# Tuning a minibinder against a PIN family toxin

The surface this binder covers is formed mostly by helices and their adjoining loops. It mixes aromatic rings and small side chains with charged lysines and arginines. It belongs to a putative toxin-antitoxin system toxin component of the PIN family, and the binder is a helical miniprotein of 67 residues.

Target sequence: MEIVIDTNVLVAGLLSPFGACGKIVRMVSAGDLTLSFDARILSEYKEVLRRPRFGFEEEKVAAFLDYIVYRGRAVASSPLSHSLPDPDDEPFLEVTLASQSVCLVTGNQKHFPAERCQGAKVASPNEFLIFFKNQQAEKKRRTKGSTRTRKKPHAG

Starting binder: EDYLRRIKEAKSAKEVKEIFEEAFRAGMGGNLEFLEEVFRYVRENYDSEHLYFFLFVYFNFWGPNRQ

In silico complex, binder last:
Amino acid sequence: MEIVIDTNVLVAGLLSPFGACGKIVRMVSAGDLTLSFDARILSEYKEVLRRPRFGFEEEKVAAFLDYIVYRGRAVASSPLSHSLPDPDDEPFLEVTLASQSVCLVTGNQKHFPAERCQGAKVASPNEFLIFFKNQQAEKKRRTKGSTRTRKKPHAG
Amino acid sequence: EDYLRRIKEAKSAKEVKEIFEEAFRAGMGGNLEFLEEVFRYVRENYDSEHLYFFLFVYFNFWGPNRQ
Repeated sequence: MEIVIDTNVLVAGLLSPFGACGKIVRMVSAGDLTLSFDARILSEYKEVLRRPRFGFEEEKVAAFLDYIVYRGRAVASSPLSHSLPDPDDEPFLEVTLASQSVCLVTGNQKHFPAERCQGAKVASPNEFLIFFKNQQAEKKRRTKGSTRTRKKPHAG
Repeated sequence: EDYLRRIKEAKSAKEVKEIFEEAFRAGMGGNLEFLEEVFRYVRENYDSEHLYFFLFVYFNFWGPNRQ
């Protein structure tokens, strides 16, 4: 499942693993979610995650973001037809519209007035988790088996 | 340690992630030795970048030696 997340979701998740944002970051790290982004979004992630008040070590932030780039989807997008209240939010919506993302996940939904979103789904972290749970329940009704990840053969 | 044994008996990366999250919620996230043992075991026994990165995030951002 492909999504776009705003920077505050990422920060909150890395600070606290068991809240809604933390669960989303855990799902990304596990490969259950794929992040879509562009260079502007990555630049904001890099800048915000390095702020001293969060206490993240720079090398660990760089390694985390390298993984996101490696496993995520870089997306080219077009400018919005109508500006958002904060121009710095526009890249997140633009990438959401141009990608296969099911939604933009943000803790600040009021920054994304519904009339400005051009039909994109914008969800809070909690709303997204409810949506994801419902999708997993429907998938279980249609499929009985699960695909296993192959365990590495024993070398010894 | 029951959690480490269960991880070693797991038959998939998905089971390892589920057992590890259970252990972490139960307070094993403050146990550096447990975290290192899990990380070493997964590195030696699984060919899954997602599992390795999953543990990387726990160790580096949510573990006892968060820097």

All structures here, and all verdicts on whether binding rises, falls or holds steady, come from computation rather than measurement. Each mutant is built from and compared with the parent sequence, meaning the best design so far. Only a predicted gain is carried forward.

## 1. K17→M

K17→M leaves predicted binding essentially unchanged, so the parent sequence stays. In the binder's second helix, K17 rests against target A30 and hydrogen bonds to its backbone. Methionine keeps the contact without the bond, while binder K14 gains a salt bridge to target D32, possibly compensating.

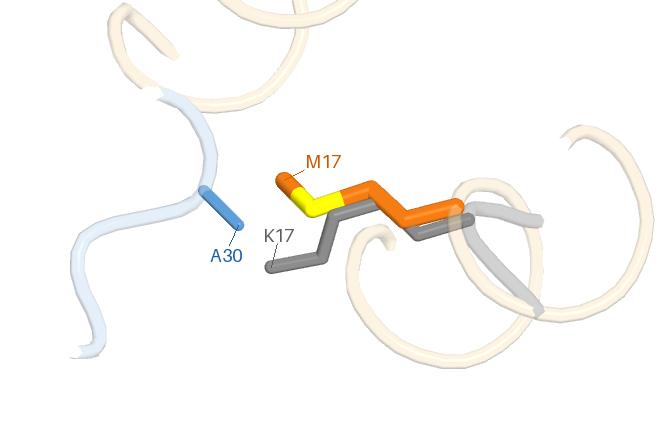
K17→M beside target A30, with the old side chain gray, the new one orange and the target blue. Throughout, dashed lines are the polar contacts of just the one model drawn; the text goes by what most predictions agree on, which may be fewer bonds.

## 2. Y46→Q/H50→T

Y46→Q/H50→T is predicted to bind more weakly. In the parent sequence, loop residue Y46 touches target K151, while H50, in the fourth helix, covers target A30 and G31 and hydrogen bonds to Y67 and R71. The mutant cannot be placed reliably, and neither replacement can be blamed alone.

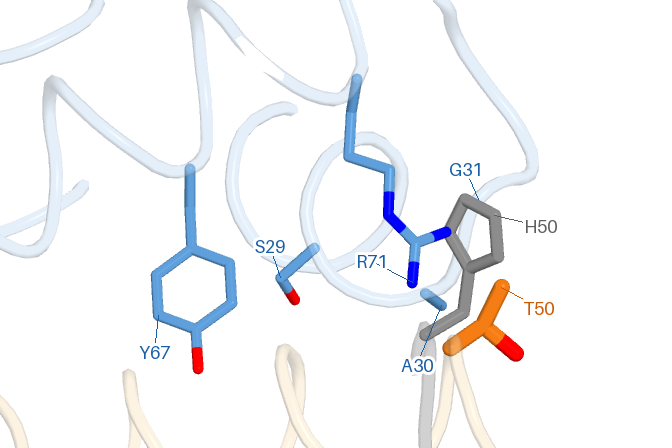
H50→T with target S29, A30, G31, Y67 and R71.

## 3. K14→R/Y58→F

K14→R/Y58→F brings a predicted gain, and both replacements are kept. Position 14, in the second helix, has no lasting target contact either way. Position 58, in the fourth, lies against target R26 with or without its hydroxyl. Elsewhere, binder H50 settles against target R71, and binder Y41 and Y46 release target K151. These shifts offer no clear explanation.

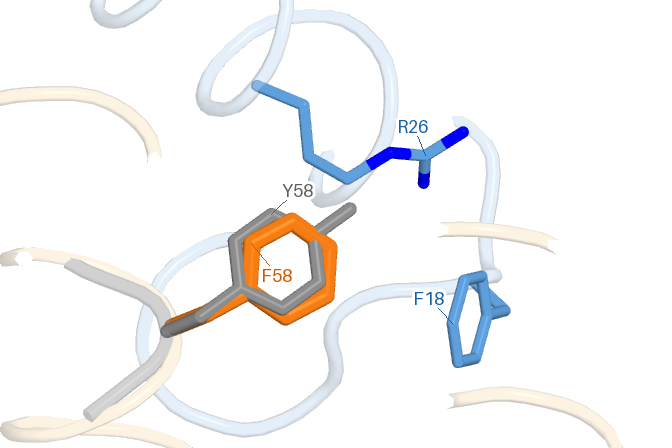
Y58→F near target F18 and R26.

## 4. F54→Y

With F54→Y, the binder is predicted to bind more tightly, and the tyrosine is kept. Both rings reach from the fourth helix to target A30, and the added hydroxyl shows no hydrogen bond to the target. Binder W62 picks up target S16, so the benefit may be indirect.

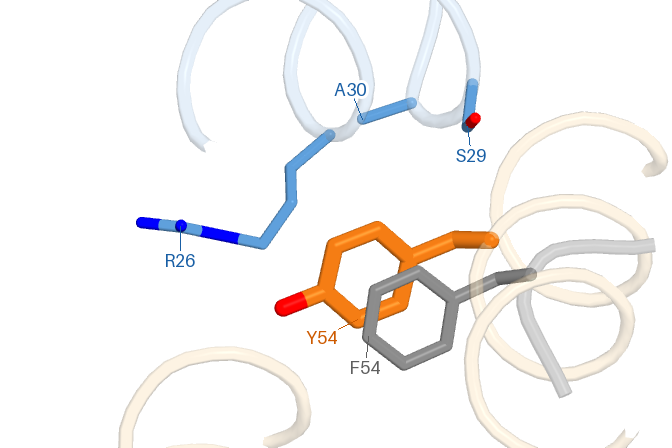
F54→Y with target R26, S29 and A30.

## 5. F56→W

The binder replacement F56→W yields a predicted gain and joins the parent sequence. Phenylalanine at this fourth-helix position touches only target A63, whereas tryptophan also reaches K60 and F64. The larger ring probably helps by burying more of the target helix.

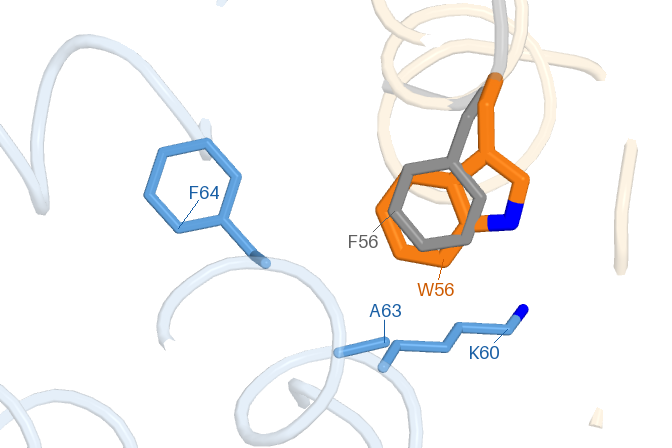
Binder F56→W against target K60, A63 and F64.

## 6. F58→M

F58→M causes a large predicted loss. The phenylalanine now contacts target F18 and R26, but methionine retains only R26. Binder W62 also loses its hydrogen bond to target G13 and its contacts with S16 and V25. A rigid ring at 58 may help brace that tryptophan, one helical turn away.

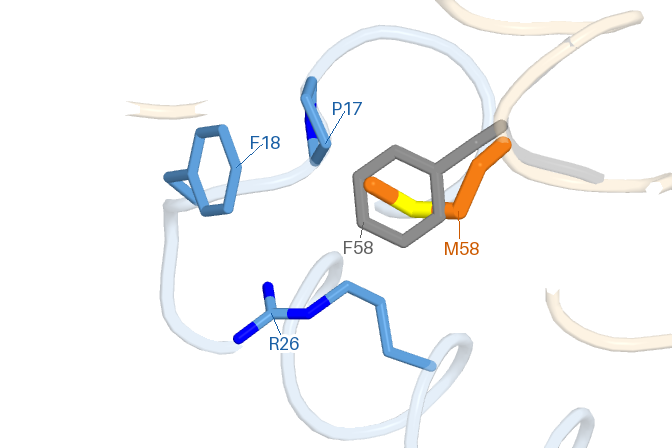
F58→M beside target P17, F18 and R26.

## 7. F58→N/W62→Y

The F58→N/W62→Y mutant is predicted to bind far more weakly. The small, polar asparagine loses target F18 and only grazes R26. W62, late in the fourth helix, hydrogen bonds to the backbone of target G13 and L14; tyrosine keeps only the G13 bond and no longer reaches S16 or V25. Either replacement could contribute.

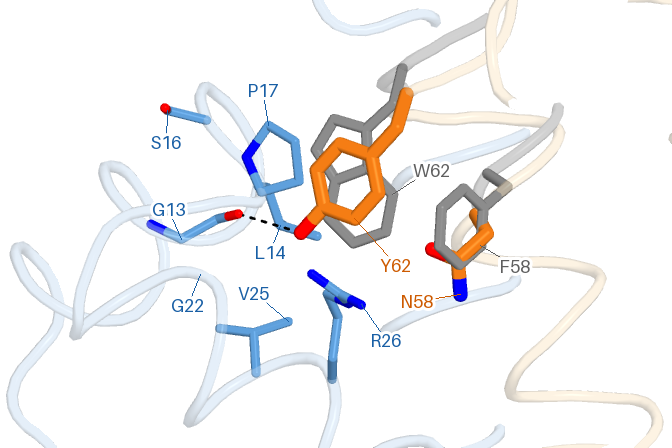
W62→Y/F58→N with target G13, L14, P17, V25 and R26.

## 8. F24→Q

For F24→Q, the result is a large predicted loss. F24 extends from the binder's second helix to meet target F18, while glutamine finds no stable partner. Losing this pairing of aromatic rings is the likely cause, and a new salt bridge from binder K17 to target D32 does not make up for it.

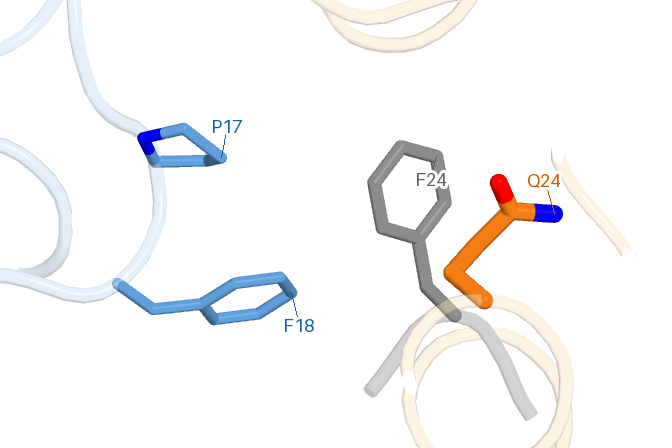
F24→Q near target P17 and F18.

## 9. F61→M

F61→M sharply weakens predicted binding. F61, on the fourth helix, nestles among target L14, F56, K60 and F64, a largely hydrophobic pocket. The mutant's bound arrangement is uncertain, but the result suggests that a flexible, greasy chain cannot stand in for the broad ring.

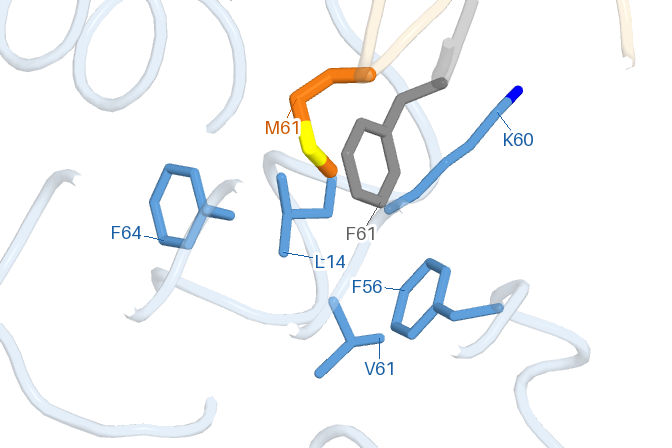
F61→M among target L14, F56, K60, V61 and F64.

## 10. F53→V/N60→K

F53→V/N60→K produces a large predicted loss. Along the fourth helix, F53 lies across target S29, F64 and Y67, and N60 touches target K60. Valine could leave a gap, and lysine could repel the target's lysine. With no dependable model of this complex, both ideas remain inferences.

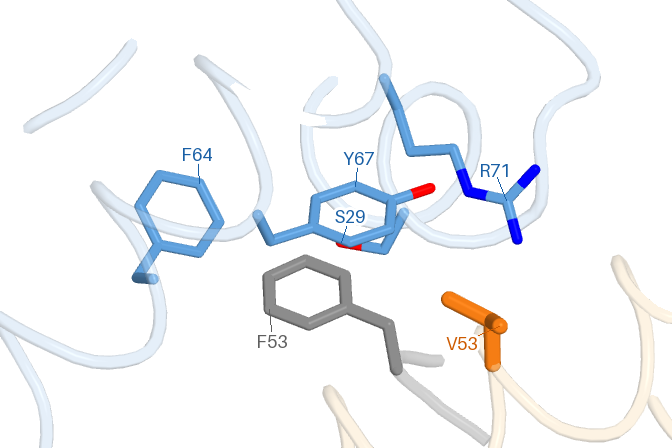
F53→V with target S29, F64, Y67 and R71.

## 11. F53→W

F53→W is predicted to bind much more weakly. Tryptophan keeps target Y67 and finds A63 but gives up S29 and F64, and binder E49 loses its hydrogen bond to target Y70. The bigger ring apparently fits poorly into the space phenylalanine occupies.

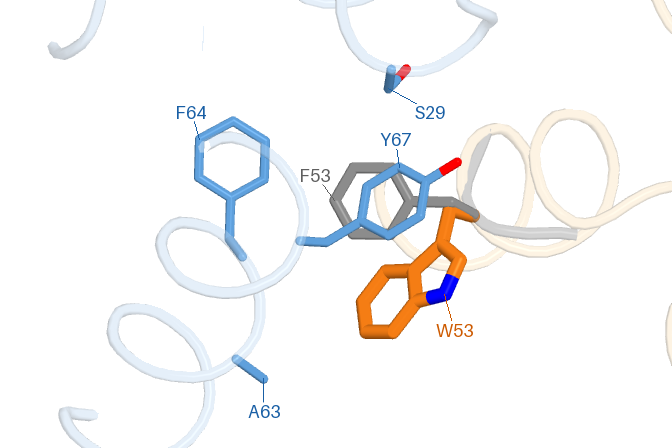
F53→W beside target S29, A63, F64 and Y67.

## 12. E49→I/W62→I

Combining E49→I/W62→I gives a large predicted loss. E49, early in the fourth helix, hydrogen bonds to target Y70 and forms a salt bridge with R71, while W62 bonds to the target backbone. Isoleucine's side chain can do none of this, which plausibly matters, though the mutant's position on the target is unresolved.

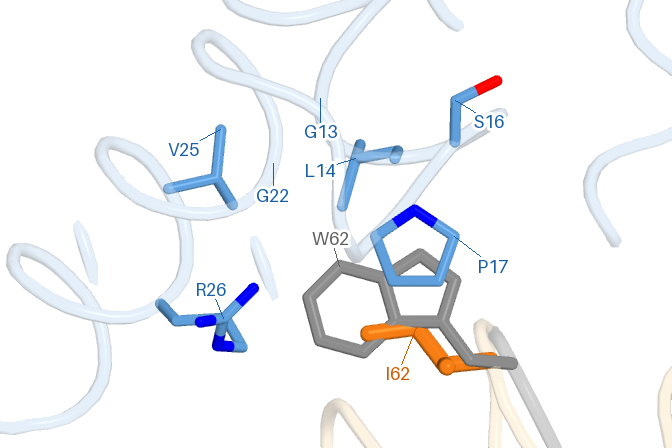
W62→I with target G13, L14, S16, P17, V25 and R26.

## 13. E21→Q/F53→V

With E21→Q/F53→V, predicted binding falls steeply. Glutamine removes the charge that E21, in the second helix, pairs with target R26, and valine removes the ring facing target F64 and Y67. No trustworthy complex emerges. Both mutants carrying V53 fare badly, but neither isolates it.

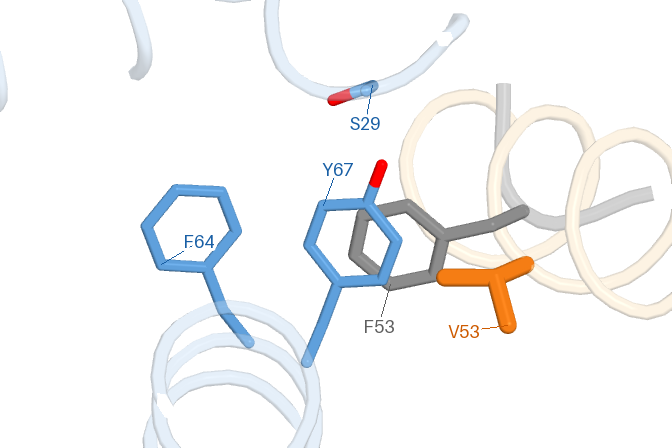
F53→V against target S29, F64 and Y67.

## 14. D47→N/Y52→N

D47→N/Y52→N is predicted to bind more tightly and becomes the parent sequence. Neither loop position 47 nor fourth-helix position 52 consistently touches the target, before or after. Binder E49 gains a backbone hydrogen bond with target Y67, hinting at a small repositioning, but the contacts do not establish a cause.

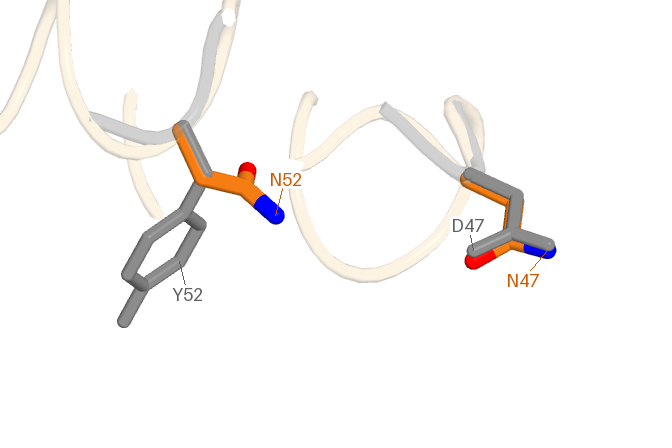
D47→N/Y52→N, with no target residue close enough to draw.

## 15. Y54→F/N65→G

Y54→F/N65→G comes out as a predicted loss. Phenylalanine keeps target A30 and adds S29, while glycine drops the backbone hydrogen bond between loop residue N65 and target K60. Both the missing bond and the reversal of the earlier, favorable F54→Y could play a part.

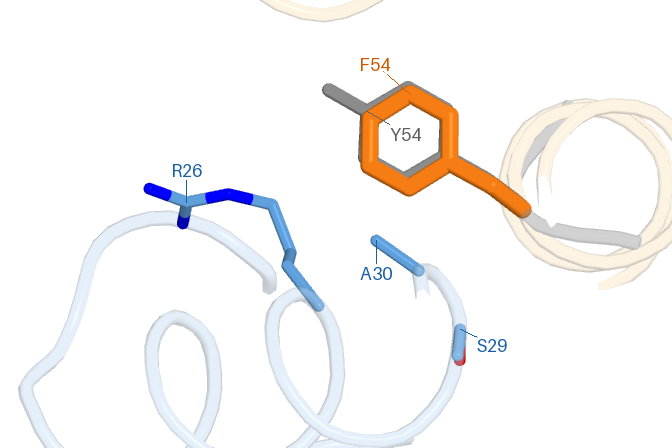
Y54→F with target R26, S29 and A30.

## 16. W62→Y

On its own, W62→Y is predicted to bind more weakly. Tyrosine still hydrogen bonds to target G13 and touches L14, S16 and P17, but it loses the L14 backbone bond and the contacts with V25 and R26. The smaller ring seems unable to span the whole site.

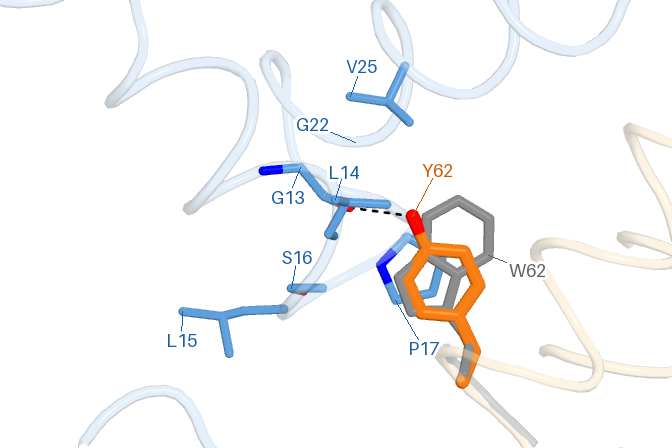
W62→Y among target G13, L14, S16, P17 and V25.

## 17. S48→D/N65→G

S48→D/N65→G leads to a predicted loss. Loop position 48 makes no persistent target contact as either residue. Glycine again gives up the bond to target K60, and binder E49 loses its backbone bond with target Y67. N65→G is a reasonable suspect, although it is never tested alone.

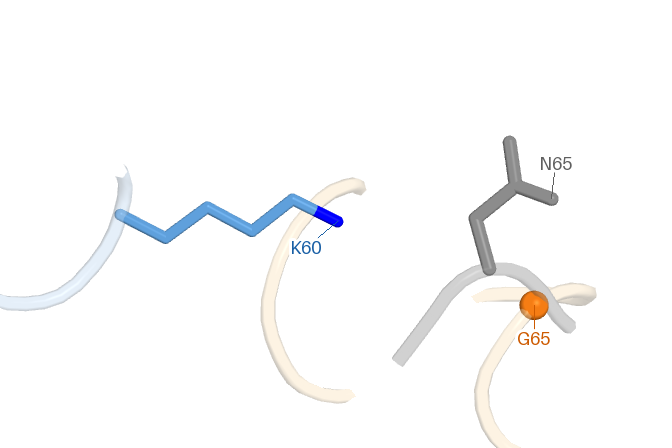
N65→G near target K60.

## What this target wants from a binder

The best design is mutant 14, which carries K14→R/D47→N/Y52→N/F54→Y/F56→W/Y58→F and is predicted to bind far more tightly than the starting binder.

Final binder: EDYLRRIKEAKSAREVKEIFEEAFRAGMGGNLEFLEEVFRYVRENYNSEHLNFYLWVFFNFWGPNRQ

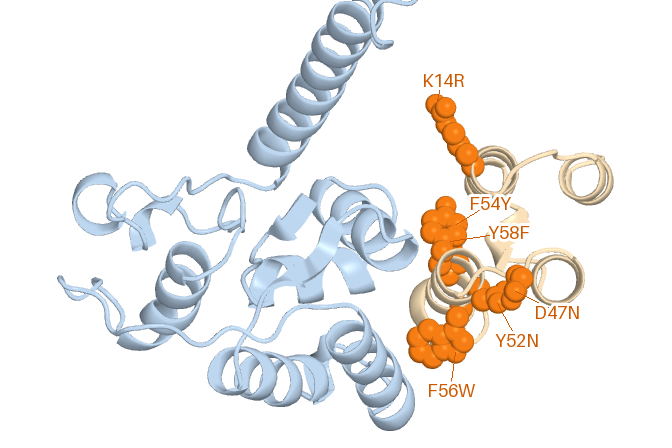
The final complex, with the target pale blue, the binder pale orange and side chains that differ from the start as orange spheres.

The predictions favor an aromatic face on the binder's fourth helix, with each ring matched to its site. Phenylalanine suits 53 and 61, around target F64, and also 58, beside target R26. Tryptophan suits 56, where it covers more of the target helix, and 62, where it combines broad contact with bonds to the target backbone. Tyrosine is preferred at 54, and F24 on the second helix supplies a ring to meet target F18.

Around this core, the favored design keeps binder E21 and E49 paired with target R26 and R71, H50 over target A30 and G31, and N65 bonded to target K60. The evidence for these is less direct, since each is replaced only alongside another residue.

The predictions argue against trading the core rings for flexible, small or polar side chains, and against shrinking W62 even to tyrosine. Extra bulk needs the proper place: tryptophan brings a predicted gain at 56 and a large predicted loss at 53.